Designing a minibinder against a PhoU domain-containing protein

A tyrosine, the only one in the target chain, lay among the methionines and isoleucines of a mostly helical site, with histidines and charged residues toward the edges. The target was a PhoU domain-containing protein from Chloroflexota, possibly just one domain of it, and the binder was a 93-residue minibinder.

Target sequence: MSEIALLRQQIEFELVAMRRGLTGLASGRARHDFIHASMSRIGTCQDHLAHHLGDNTATMMVCQIYIDTMEQVLPQE

Starting binder: MSALERLKRLAREPGPDRPLIKRFVRMLELAESLVDMAERGEAPLDMAERFYERFSPGMSGELGEMREEAADLAREVLEEIRERLEALERAEA

This is the structural model for those sequences.
């Protein structure tokens, strides 16, 4: 699997985790810390993508994965 | 200084709401970048609209969990982005 494909897969994983935290965790410091950590790791992946593809393409990739992930119905459990 | 830059400065201040403010900054930076690209014809307008629509209701609902100054700035950035998207829609009509 290419490095770009691995980076996209990692971003998708982090966004799924973030969505689950937003819907499944009680509001408070721990929820905010968890979500922030996920966003930070996405930012790192975005920087690596930008090195390969340029800033515009990397930004659009992250935003598109976000849209796709947040439009999915999240399974219970 | 822009509302987003002012919010970024607040995100550097310690406090129990700092992780939430930093998360908002990251989301607003992505939205700002995408709108900026759409204004230059470098990204699809519908992508910028869909991205904004997916995060803005959740963010608006969490504004009460941060200090008032940060919430006011975040709301201002949300309004600015919405207005820029609406202007792009009119230009494409």
């Amino acid at each position: 699997m290419s490095e770009i494909a691995l980076l996209r897969q990692q971003i998708e994983f982090e966004l799924v985790a973030m969505r689950r935290g937003l819907t499944g965790l009680a509001s408070g410091r721990a929820r905010h810390d968890f979500i922030h950590a996920s966003m930070s790791r996405i930012g790192t992946c975005q920087d690596h993508l930008a090195h390969h593809l340029g800033d515009n393409t990397a930004t659009m990739m992250v935003c598109q994965i976000y849209i796709d992930t947040m439009e999915q119905v999240l399974p219970q459990e | 200084m822009s509302a987003l830059e002012r919010l970024k400065r607040l995100a550097r201040e310690p406090g129990p709401d700092r992780p939430l403010i930093k998360r908002f900054v990251r989301m607003l930076e992505l939205a700002e970048s995408l709108v900026d690209m759409a204004e230059r014809g470098e990204a699809p307008l519908d992508m910028a609209e869909r991205f904004y629509e997916r995060f803005s209701p959740g963010m608006s609902g969490e504004l009460g969990e941060m200090r008032e100054e940060a919430a006011d700035l975040a709301r201002e950035v949300l309004e600015e982005i919405r207005e820029r998207l609406e202007a792009l829609e009119r230009a494409e009509a």

All structures and outcomes were computed, with each effect inferred by comparing predicted complexes, and nothing was measured. The binder's second and third helices faced the site, where its Met27, Phe51, Arg54 and Phe55 gathered around the target's Tyr66. Each mutant was made from the running best, initially the starting binder, and only a predicted improvement was carried forward.

1. When Arg23Leu/Arg50His was applied, predicted binding weakened greatly. Arg23, in the second helix, had rested on the target's Ile35, whereas leucine lay against its Leu22 and Met39. In the third helix, His50 kept the packing on target Ile67 but lost arginine's salt bridge to Glu71, which the binder's Arg54 took up. Either substitution could have been responsible.

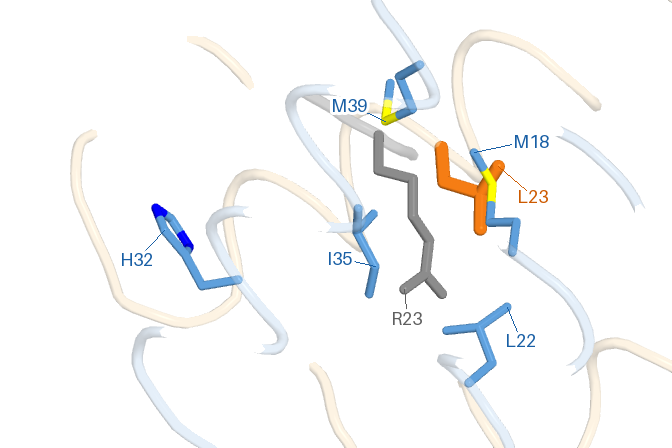
Arg23Leu is shown near target Leu22, Ile35 and Met39, with the old side chain gray, the new one orange and the target's residues blue. Only one of the repeated predictions is pictured each time, with dashes for its possible hydrogen bonds; the text goes by what most predictions agree on, which may be fewer bonds.

2. With Leu30Ile/Glu62Asn, modelled binding suffered badly. Leu30 had packed against the target's Cys63, but isoleucine, which branches closer to the backbone, only grazed that region. Neutral Asn62 gave up glutamate's salt bridge to target Arg31 and found no stable partner. Both losses plausibly contributed.

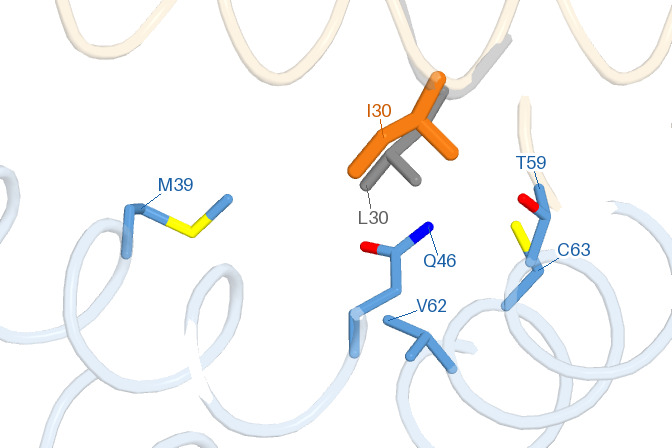
Leu30Ile is shown near target Gln46, Thr59 and Cys63.

3. Against the running best, Met37Leu kept predicted affinity near baseline. Late in the second helix, methionine had covered the target's Asn56, Thr59 and Met60. Leucine no longer reached Met60, a contact that this position could apparently spare.

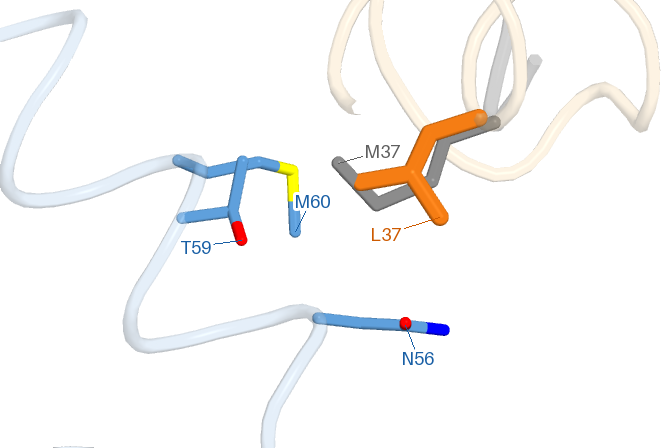
Met37Leu is shown with target Asn56, Thr59 and Met60.

4. For Glu42Leu, the affinity prediction showed no real departure from the running best. This loop glutamate had hydrogen-bonded to the target's Asn56, while leucine merely brushed Asn56 and Met60. The bond seemed to be worth little, perhaps because water competes well for polar groups at an interface's edge.

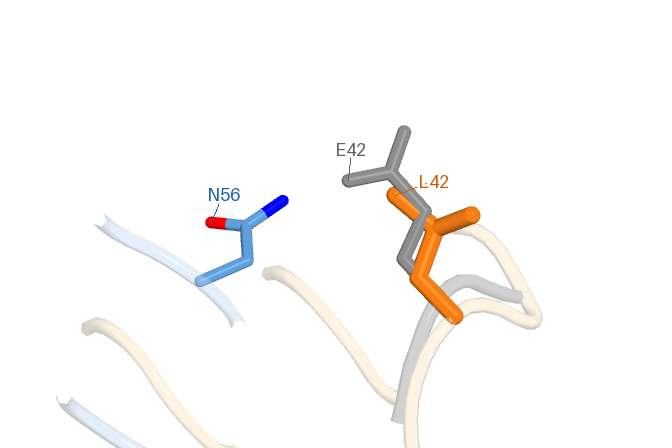
Glu42Leu is shown beside target Asn56.

5. For Arg23Phe/Met37Ile, the computed call was better, and this mutant became the running best. Phe23 kept arginine's contact with the target's Ile35 and added its Met18 and Met39, a nonpolar patch suited to an aromatic ring. Ile37 retained methionine's partners. Elsewhere, the binder's Arg40 gained a hydrogen bond to target Asn56, and its Arg54 exchanged a bond to the target Met70 backbone for a salt bridge to Glu71. The ring offered a tempting explanation, but neither substitution was tested alone.

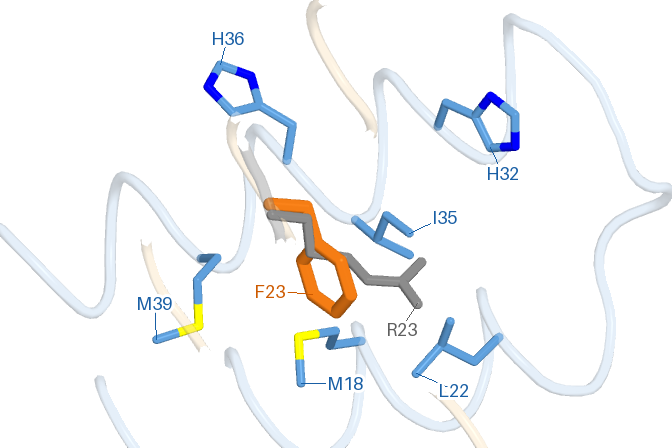
Arg23Phe is shown among target Met18, Ile35 and Met39.

6. Once Ser33Gly/Glu65Arg was introduced, the hold on the target was expected to weaken. Serine and glycine at position 33 both only skimmed the target's Thr59. Glu65, in the third helix, had hydrogen-bonded to target Ser27 and His32 and formed a salt bridge with Arg31. Arginine still packed on His32 but lost those bonds and brought positive charge close to Arg31, suggesting repulsion.

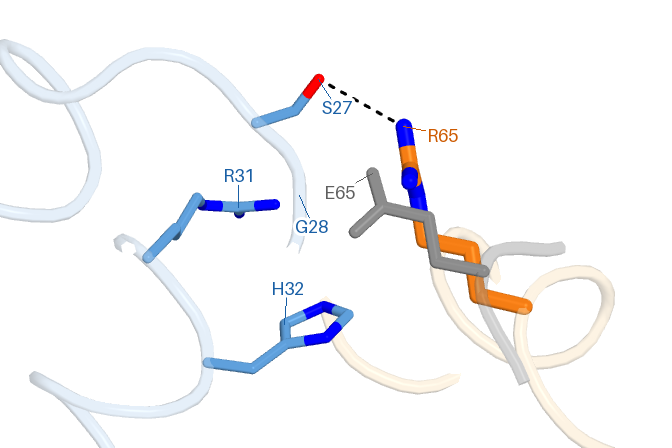
Glu65Arg is shown with target Ser27, Arg31 and His32.

7. As for Gly58Lys, predicted binding was essentially unaffected. This third-helix glycine had made no lasting contact, and lysine added packing against the target's Met70. A new contact did not guarantee a gain, possibly because restraining a flexible side chain costs entropy.

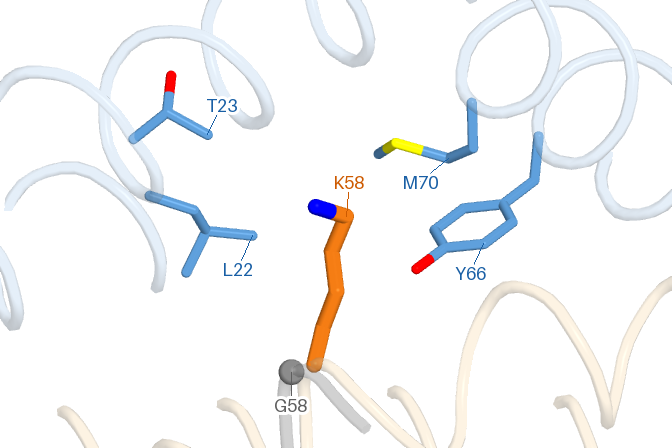
Gly58Lys is shown near target Tyr66 and Met70.

8. Relative to the running best, Leu20Ala lowered predicted affinity sharply. Both residues packed on the target's His32, but alanine offered much less surface. Binder Pro19 also lost contact with target Asp33, and binder Glu65 lost its salt bridge to target Arg31, although binder Arg26 gained a hydrogen bond to target Gln46. Leucine's particular shape may have helped seat this end of the interface.

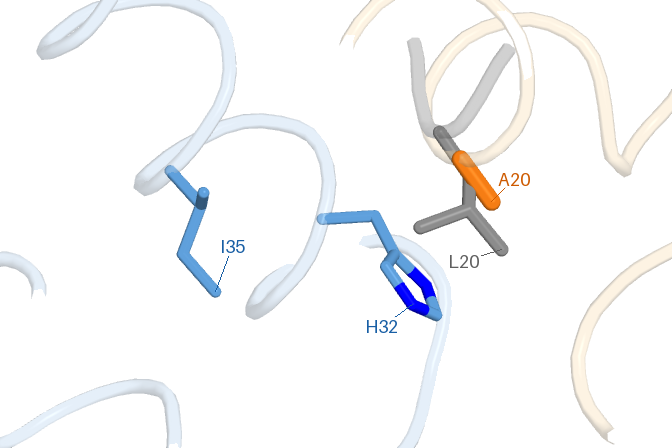
Leu20Ala is shown with target His32 and Ile35.

9. For Leu20Phe/Arg50Leu, the affinity forecast was a steep decline from the running best. Phe20 still lay on the target's His32, although binder Glu65 stopped packing there. Leu50 stayed on target Ile67 but could not pair with Glu71. As in mutant 1, losing that salt bridge accompanied a large setback, though here the bulkier ring might also have been to blame.

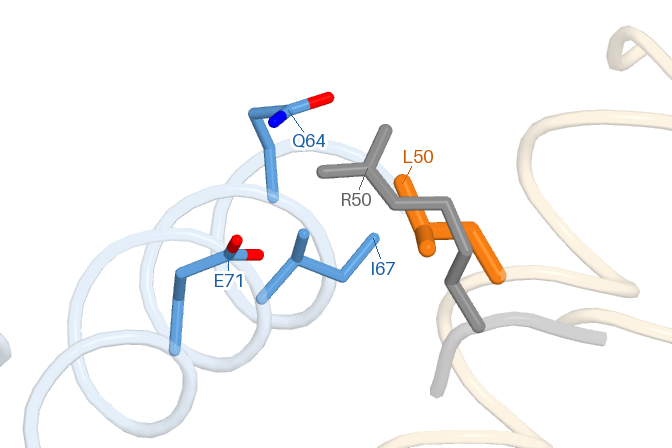
Arg50Leu is shown with target Gln64, Ile67 and Glu71.

10. On Pro44Ala/Glu65Leu, the computed verdict was far worse. The mutant could not be placed reliably on the target, so its contacts were unknown. Pro44 had no regular target partner but may have stiffened its loop, and leucine could not have supplied Glu65's polar bonds to target Ser27, Arg31 and His32.

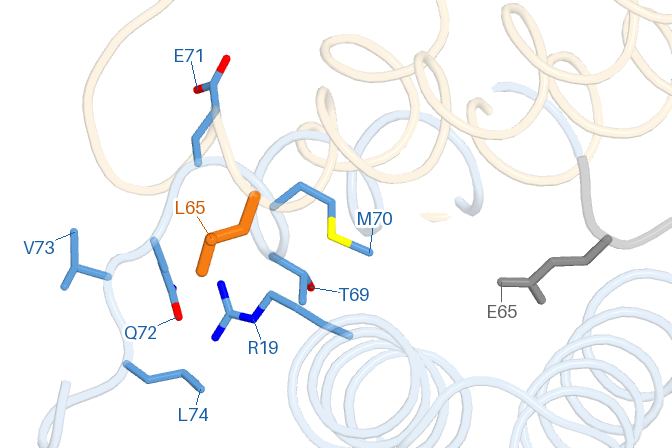
Glu65Leu is shown with the mutant laid onto the earlier design's pose, with target residues including Arg19, Met70 and Glu71.

11. When Phe23Leu/Glu62Pro was applied, predicted binding weakened markedly. Leu23 kept the target's Ile35 and Met39 but fell short of its Met18. Pro62 lost the salt bridge to target Arg31, and proline, lacking a backbone amide hydrogen, may also have disturbed the third helix.

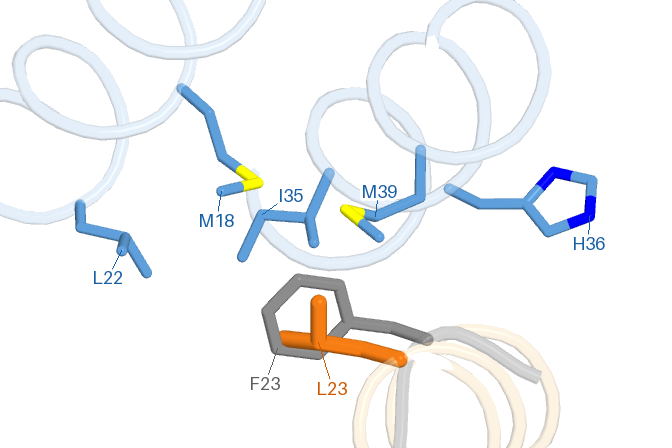
Phe23Leu is shown with target Met18, Ile35 and Met39.

12. In the case of Ile37Phe/Glu65Arg, modelled binding suffered severely. No trustworthy arrangement of the complex emerged, so contacts could not explain the result. The fall exceeded that of mutant 6, which also carried Arg65, hinting that a ring fitted poorly where Ile37 had met the target's Asn56, Thr59 and Met60.

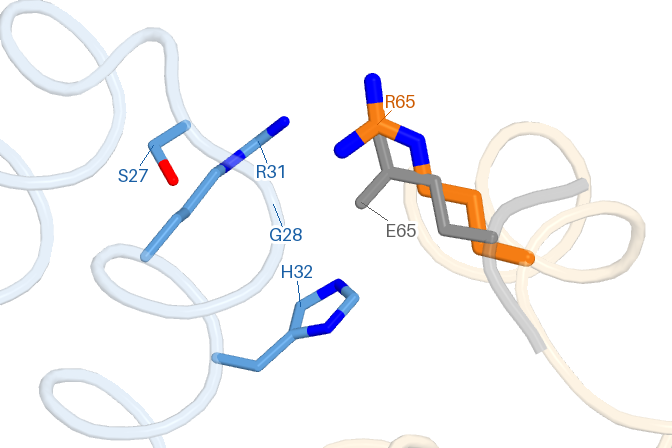
Glu65Arg is shown near target Ser27, Gly28, Arg31 and His32.

13. Compared with the running best, Glu65Arg alone lowered predicted affinity. The bonds to the target's Ser27, Arg31 and His32 disappeared, along with the packing on His32, and like charges again stood close together. This substitution was thus enough to account for the decline in mutant 6, and the site appeared to prefer an acid here.

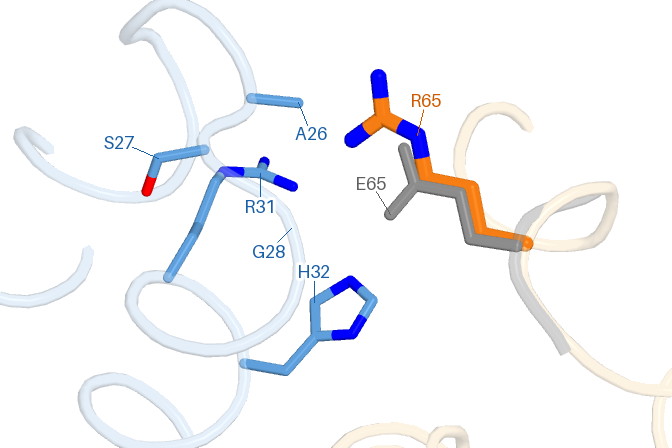
Glu65Arg is shown facing target Ala26, Ser27, Arg31 and His32.

14. Arg18Ala brought no appreciable shift in expected affinity. Neither arginine nor alanine at this second-helix position engaged the target consistently, which probably explained the indifference.

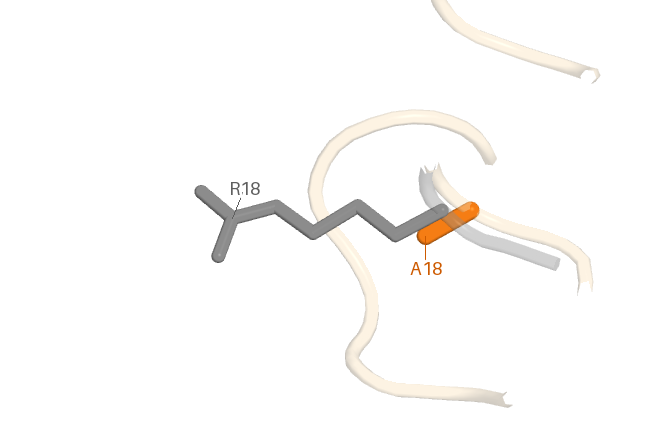
Arg18Ala is shown with no target residue close enough to be drawn.

15. For Met27Ile, the predicted call was little or no difference. Methionine had spanned the target's Met39 and Tyr66, while the shorter isoleucine kept only Tyr66. A nonpolar residue against the tyrosine seemed sufficient.

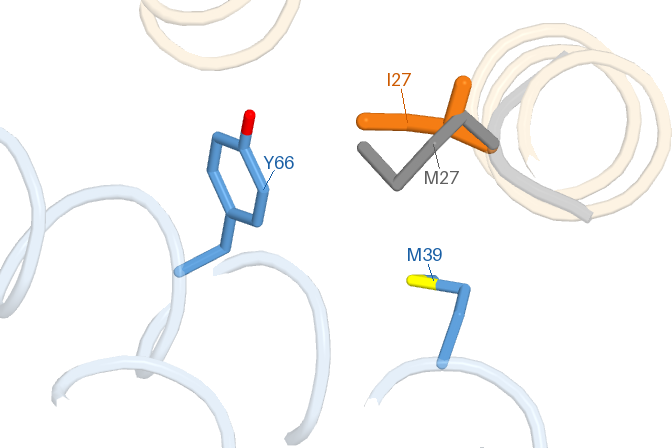
Met27Ile is shown with target Met39 and Tyr66.

16. With Phe23Leu/Met47Leu in place, the grip on the target was expected to loosen. Leu23 again missed the target's Met18, while Leu47, in the third helix, kept methionine's packing on target Met60 and added Gln64. Binder Glu62 gained a hydrogen bond to target His32, but binder Glu65 lost its salt bridge to target Arg31. Loss of the ring was a plausible cause, though it was not isolated.

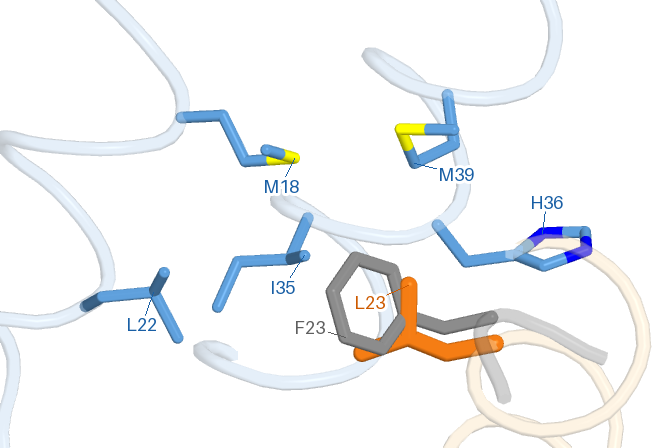
Phe23Leu is shown near target Met18, Leu22, Ile35 and Met39.

17. On the matter of Met47Gln, computed binding was about unchanged. Glutamine replaced the packing on the target's Met60 with hydrogen bonds to that residue's backbone and to target Gln64. A neutral polar side chain of similar length apparently made an even trade.

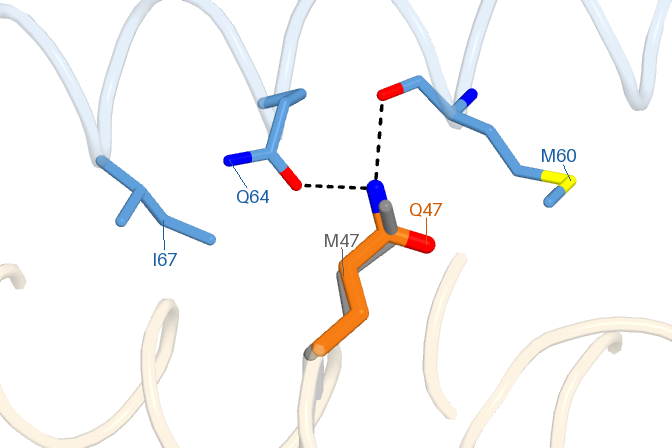
Met47Gln is shown with target Met60, Gln64 and Ile67.

18. Taking the running best as baseline, Met47Lys lowered predicted affinity. Lysine hydrogen-bonded to the target's Gln64 but, unlike methionine, leucine or glutamine, did not engage Met60. Binder Glu65 also lost its bond to target Ser27. A charge without an acidic partner may have been costly here.

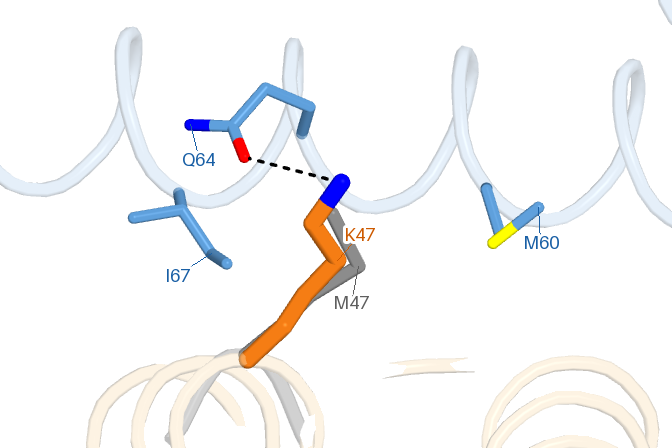
Met47Lys is shown with target Met60, Gln64 and Ile67.

19. For Pro19Lys, the affinity prediction was an improvement, and the mutant became the running best. Early in the second helix, proline had packed on the target's His32 and Asp33. Lysine lay along His32 and His36 and formed a salt bridge with Asp33. Its hydrocarbon stem and charged tip probably suited histidine rings bordering an acid.

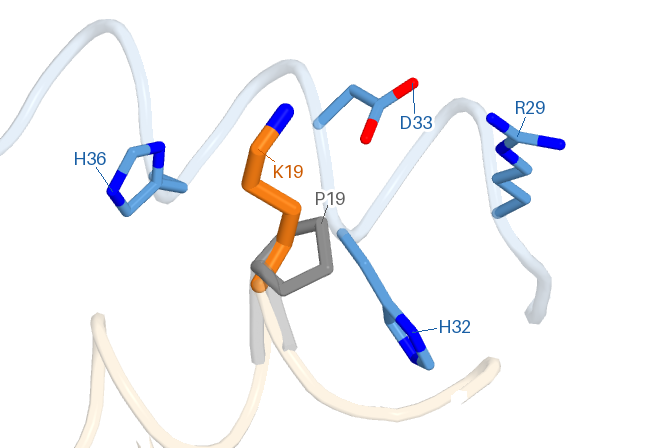
Pro19Lys is shown with target Arg29, His32, Asp33 and His36.

The best design overall carried Pro19Lys/Arg23Phe/Met37Ile. It was predicted to bind far better than the starting binder, and its interface was modelled with confidence.

Final binder: MSALERLKRLAREPGPDRKLIKFFVRMLELAESLVDIAERGEAPLDMAERFYERFSPGMSGELGEMREEAADLAREVLEEIRERLEALERAEA

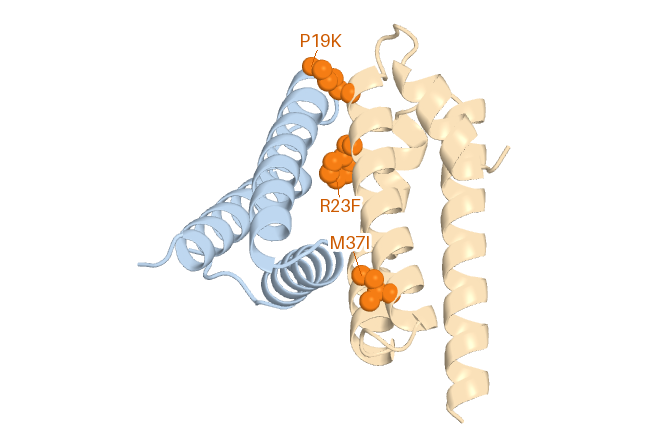
The whole final complex is shown with the target pale blue, the binder pale orange and the side chains that differ from the start as orange spheres.

The predictions favored a nonpolar center bordered by complementary charges. In the center, binder Phe23 covered target Met18, Ile35 and Met39, binder Leu30 met target Val62 and Cys63, and a medium-sized nonpolar residue at position 37 faced target Thr59 and Met60. Binder Phe51, Arg54 and Phe55, never varied, surrounded target Tyr66 together with methionine or isoleucine at position 27. Around the border, the clearest preferences were Lys19 opposite target Asp33, Leu20 on target His32, and Glu65 opposite target Ser27, Arg31 and His32. Support for binder Glu62 and Arg50, paired with target Arg31 and Glu71 respectively, came only from double mutants, as did that for Phe23 and Leu30.

Binder positions 18, 42 and 58 tolerated the changes tried, and position 47 accepted glutamine. The models argued against alanine at 20, lysine at 47 and arginine at 65, and more tentatively against an aromatic ring at 20 or 37, proline at 62 and leucine at 65.